The target is bacterial ribose 5-phosphate isomerase B.

Target sequence: MIIPVASDHAGYEAKEKVKKILEDLDHMPVDFGTHSDESVDYPDYAIQVADKVDGGEHALGILVCGSGQGMCMTANKFKNVRAALVYDENSARMTRQHNNANVLCLPGRRLDNKELKKIITTWVDTEFDGGRHERRVNKIHDLTENK

Starting minibinder sequence: QKNSKNLIVMVKVEGDVTSAGYIDKGDNILFVVYMGKVPIMVTIKIKLDGEEKQVEATDKNGNRWLITFKAKIELKSKQEVAIYTVKAELLSSN

All structures and outcomes here are computed predictions, and none has been confirmed by experiment.

Problem: What does the mutation Y22H do to the binding of the starting design?

Solution: It greatly impairs predicted binding. Y22, on the binder's second strand, pairs backbone to backbone with target D31, packs against it, and hydrogen-bonds to target K19 and D31. The variant has no reliable bound pose, perhaps because histidine is too short to make the same side-chain bonds.

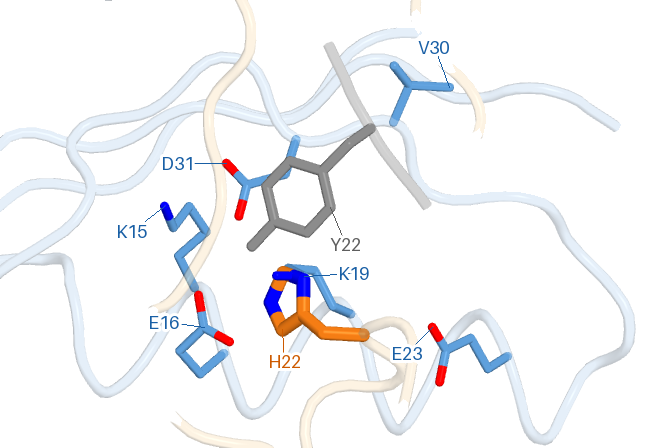
Y22H laid onto the earlier pose, with the old side chain gray, the new one orange, and target residues, including K19 and D31, blue. The close-ups each come from a single predicted structure, whose polar contacts are dashed; some don't hold up in repeat predictions, and the text doesn't count them.

Problem: Does G21S improve the binder's affinity for the target?

Solution: No, predicted affinity drops sharply. Binder G21, also on strand 2, only grazes target V30, D31 and F32. The serine variant cannot be placed with confidence, which suggests there is little room for a side chain.

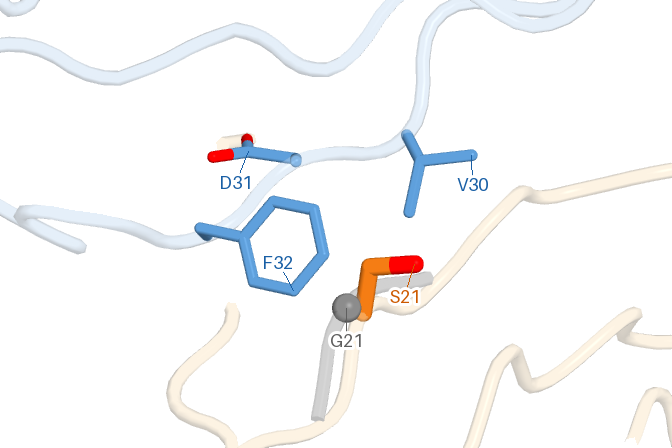
G21S laid onto the earlier pose, beside target V30, D31 and F32.

Problem: What's the verdict on S19E?

Solution: Unfavourable, with much weaker binding expected. Binder S19 hydrogen-bonds from strand 2 to target K52. Glutamate could in principle pair with that lysine, yet no convincing complex emerges, so it may be too long. The starting design remains the running best.

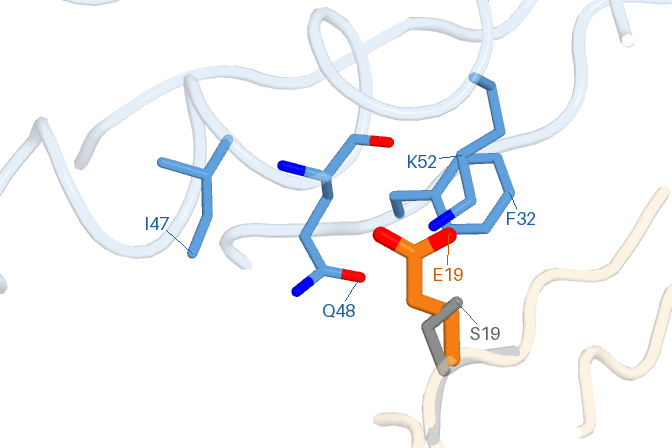
S19E laid onto the earlier pose, near target F32, Q48 and K52.

Problem: How does I23H affect binding?

Solution: It greatly enhances modelled binding. On binder strand 2, I23 rests against target M28, P29 and V30. Histidine packs against target E23, M28 and P29 and hydrogen-bonds to the P29 backbone, so its ring probably helps by combining packing with a polar bond. Contact with target E57 also passes from binder K37 to P39. I23H is carried forward.

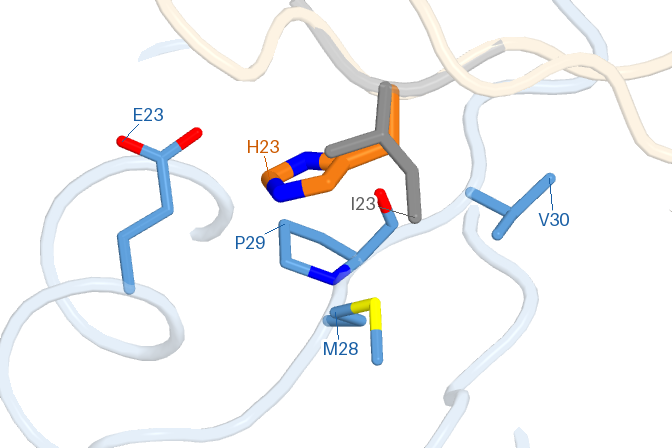
I23H beside target E23, M28, P29 and V30.

Problem: Does H23S raise affinity over the running best?

Solution: No, computed affinity drops. Serine keeps the hydrogen bond to the target P29 backbone but gives up the ring's packing on E23, M28 and P29. Although binder L30 now meets target M28, that apparently does not compensate.

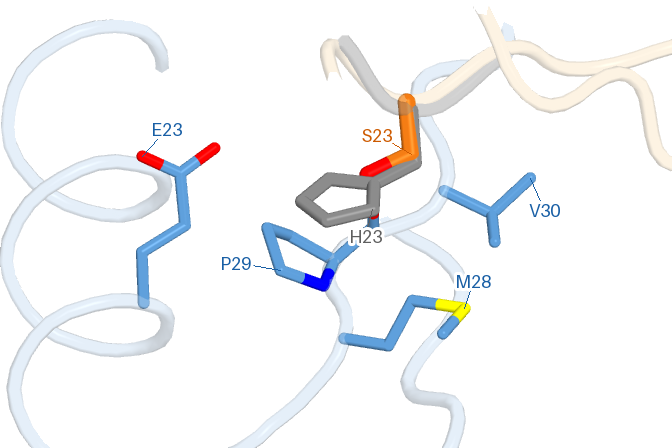
H23S beside target E23, M28, P29 and V30.

Problem: What's the verdict on K60A?

Solution: Neutral, with predicted binding about the same. The binder's loop residue K60 loses its salt bridge to target E57, while binder L30 gains contact with target M28. The bridge seems dispensable, but the running best keeps K60.

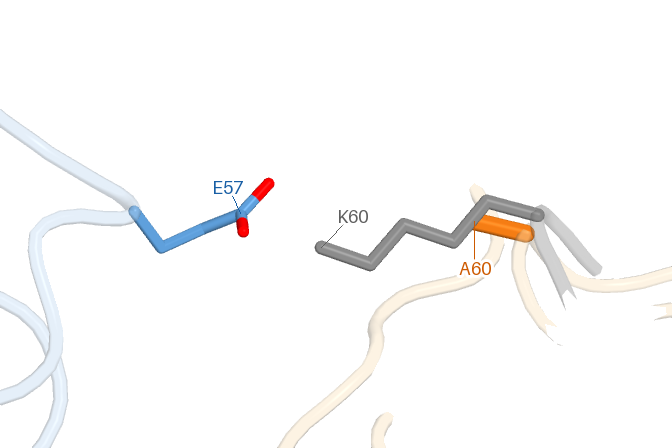
K60A with target E57.

Problem: What does A20T do to binding?

Solution: It impairs predicted binding. On binder strand 2, alanine brushes target D31 and F32, and threonine only F32. Binder V9 and M10 lose their contacts with target H35, though Y22 gains one, and binder P39 leaves target E57. The branched side chain may nudge the binder out of position.

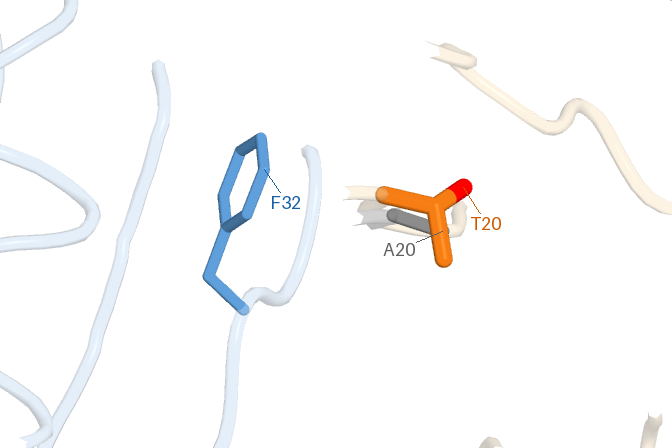
A20T with target F32.

Problem: Is affinity improved by D24P?

Solution: No, modelled affinity drops. Binder D24 has only a glancing contact with target E23, and proline makes no lasting one. The contacts explain little here, though proline may distort strand 2 next to binder H23.

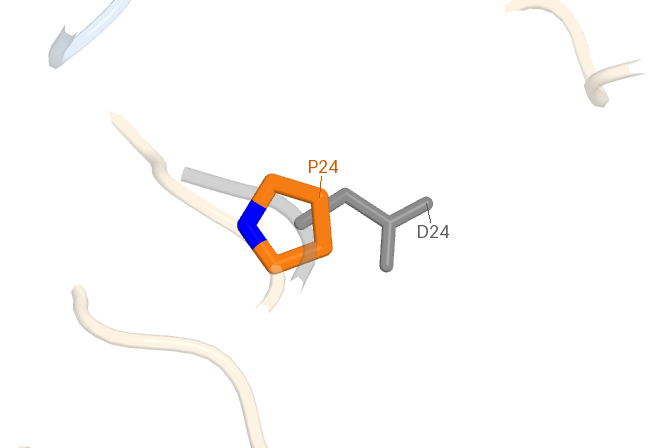
D24P, with no target residue near enough to draw.

Problem: What's the verdict on S77K?

Solution: Neutral, with little change in expected binding. S77, in a binder loop, just reaches target E38, and lysine forms a salt bridge with it. Ordering a flexible side chain may cost as much as the bridge returns. The running best keeps S77.

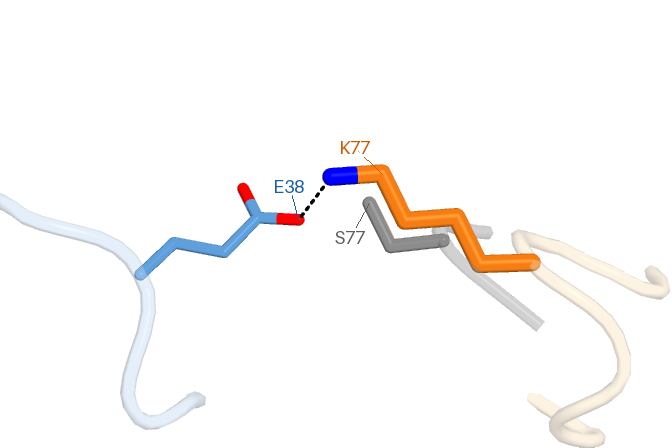
S77K with target E38.

Problem: What effect does H23V have on binding?

Solution: It weakens predicted binding. Valine packs against target M28 and V30 but lacks histidine's contacts with E23 and P29, including the hydrogen bond. Binder L30 gains target M28, and binder P39 loses target E57. Taken with isoleucine and serine, this suggests position 23 benefits from packing and hydrogen bonding together.

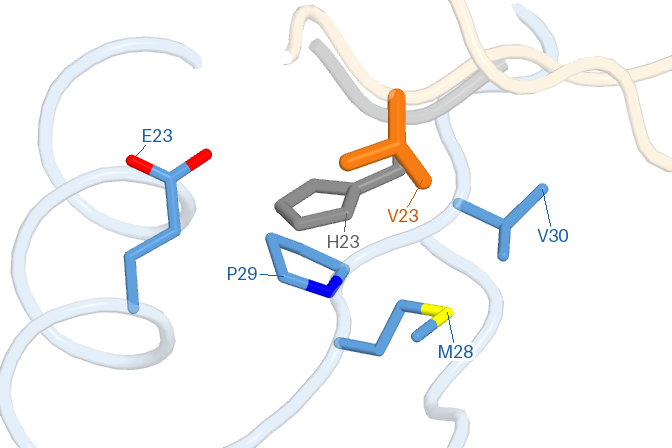
H23V beside target E23, M28, P29 and V30.

Problem: Does G21A improve affinity?

Solution: No, computed affinity falls steeply. Alanine presses against target V30, D31 and F32, which glycine only skims. Again binder L30 gains target M28 and binder P39 loses target E57. As with serine, crowding is the likely cause: even a methyl group may hold strand 2 off the target.

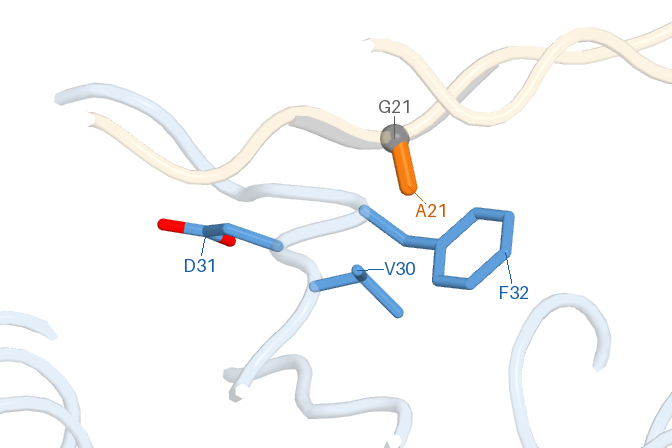
G21A beside target V30, D31 and F32.

Problem: What's the verdict on Y22N?

Solution: Unfavourable, with far weaker predicted binding. No dependable pose is found once the tyrosine that engages target K19 and D31 is gone. Asparagine can form hydrogen bonds, but presumably lacks the necessary reach and packing surface.

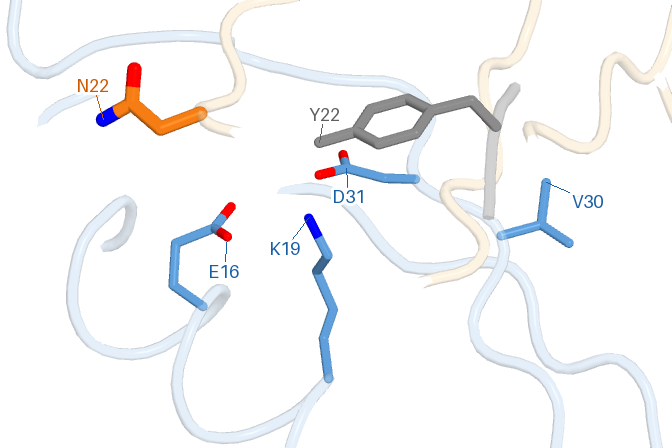
Y22N laid onto the earlier pose, near target K19, V30 and D31.

Problem: What does K37R do to binding?

Solution: It enhances modelled binding. In this binder loop, lysine forms a salt bridge with target D51. Arginine bridges to both D51 and D54 and lies against them and target G55, so its broad charged group seems to suit this acidic stretch of helix. Binder L30 also meets target M28. K37R joins I23H in the running best.

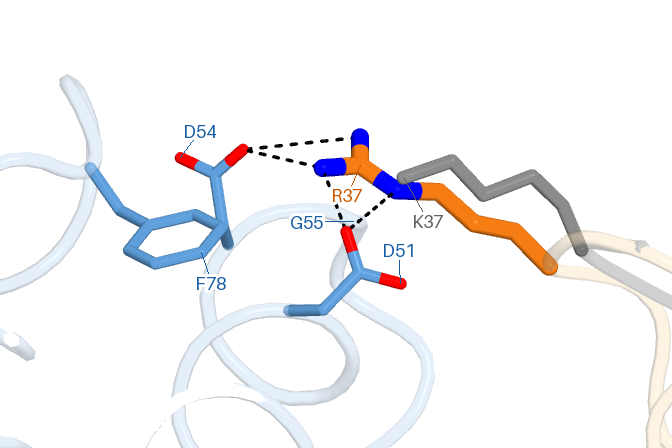
K37R with target D51, D54 and G55.

Problem: With H23 and R37 in the binder, does Y22H improve affinity?

Solution: No, predicted affinity drops sharply, as in the first round. This time histidine keeps the backbone pairing and packing with target D31, but tyrosine's other hydrogen bonds to K19 and D31 are missing. That points to those bonds as a major part of tyrosine's value.

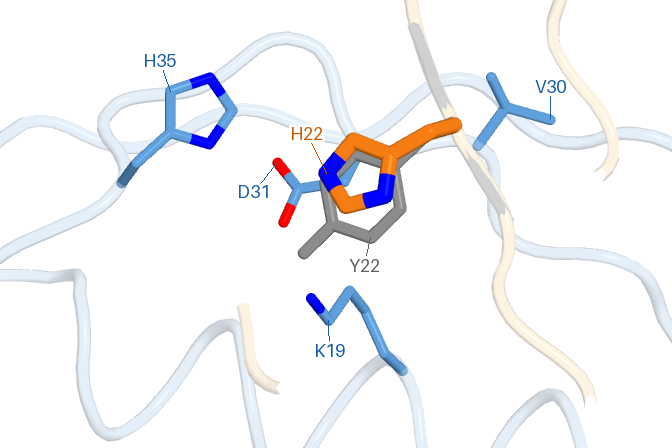
Y22H near target K19, V30, D31 and H35.

Problem: What's the verdict on P39H?

Solution: Unfavourable, with weaker binding expected. P39, on binder strand 4, sits against target E57, whereas histidine finds no stable partner. Binder R37 shifts too, trading its salt bridge with target D54 for one with E57 and losing packing on D51 and G55, despite a new bond to the D51 backbone.

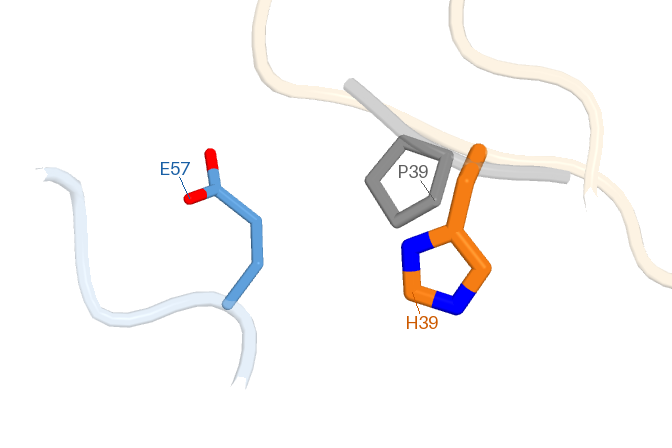
P39H with target E57.

Problem: How does P39A affect binding?

Solution: It impairs computed binding. Alanine also loses contact with target E57, which binder Y34 picks up, and binder R37 again stops packing against target D51 and G55. Since a larger and a smaller residue both do this, proline's rigidity may help position the R37 loop.

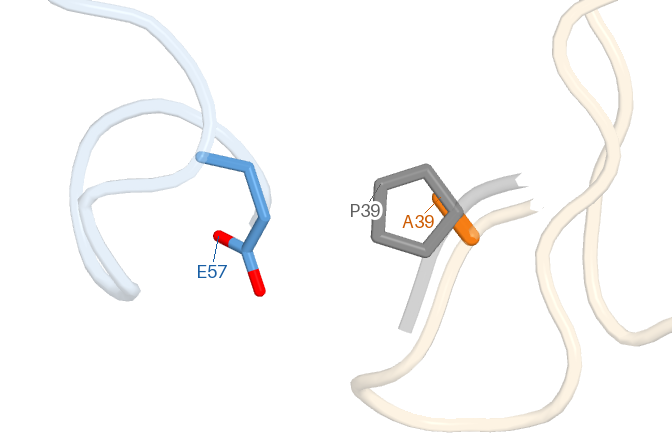
P39A with target E57.

Problem: Does I8P increase affinity?

Solution: Yes, predicted affinity improves. I8, in a binder loop, packs against target H35, while proline only skims target Y12 and H35. The benefit may be indirect, as binder V81 now packs against H35 and binder S77 hydrogen-bonds to target E38. I8P is carried forward.

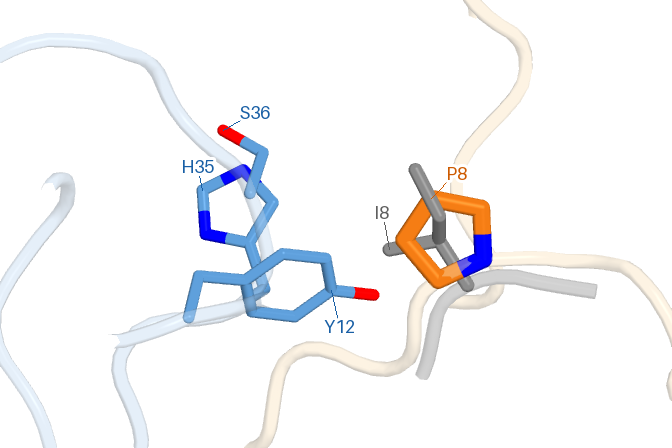
I8P near target Y12, H35 and S36.

Problem: What's the verdict on Y34L?

Solution: Unfavourable, with much weaker modelled binding. On binder strand 3, leucine keeps tyrosine's packing against target F32 and K52 but cannot hydrogen-bond to target H58. Binder S19 switches from target K52 to Q48, binder Y22 loses a bond to target D31, and binder L30 leaves target M28. Despite new contacts at target H35, the binder appears less well seated without this tyrosine.

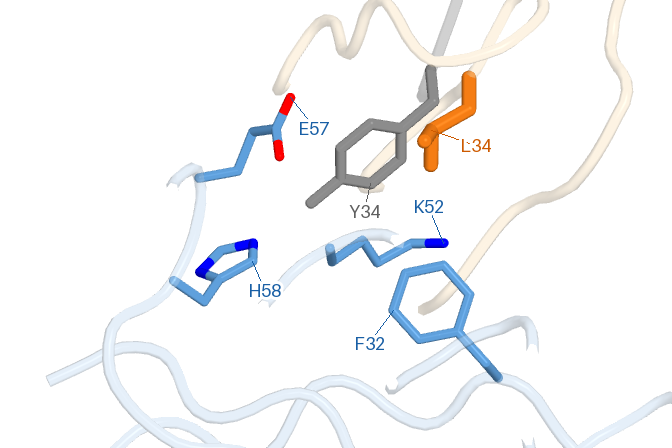
Y34L with target F32, K52, E57 and H58.

The best design overall carries I8P, I23H and K37R. It has a confidently modelled interface and is predicted to bind far better than the start.

Final sequence: QKNSKNLPVMVKVEGDVTSAGYHDKGDNILFVVYMGRVPIMVTIKIKLDGEEKQVEATDKNGNRWLITFKAKIELKSKQEVAIYTVKAELLSSN

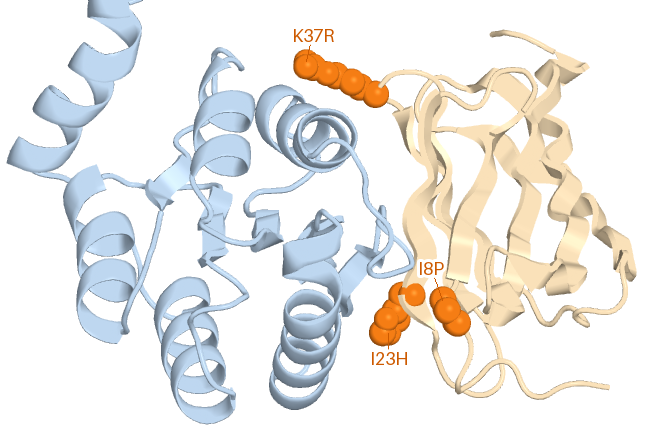
The final complex, with the target pale blue, the binder pale orange, and side chains that differ from the start as orange spheres.

Against this target, the predictions favour a binder strand lying closely along target M28 to F32. On that strand they prefer a small serine at 19 to bond with target K52, alanine at 20, and glycine at 21. Tyrosine at 22 reaches target K19 and D31, and histidine at 23 both packs and bonds to the target P29 backbone.

Elsewhere on the binder, they favour tyrosine at 34 for target F32, K52 and H58, arginine at 37 for target D51 and D54, and prolines at 39 and 8, near target E57 and H35 respectively. Salt bridges from binder positions 60 and 77 make little predicted difference. The changes to avoid are added bulk at 19 to 21, replacement of the tyrosines at 22 and 34, loss of proline at 39, and a proline at 24.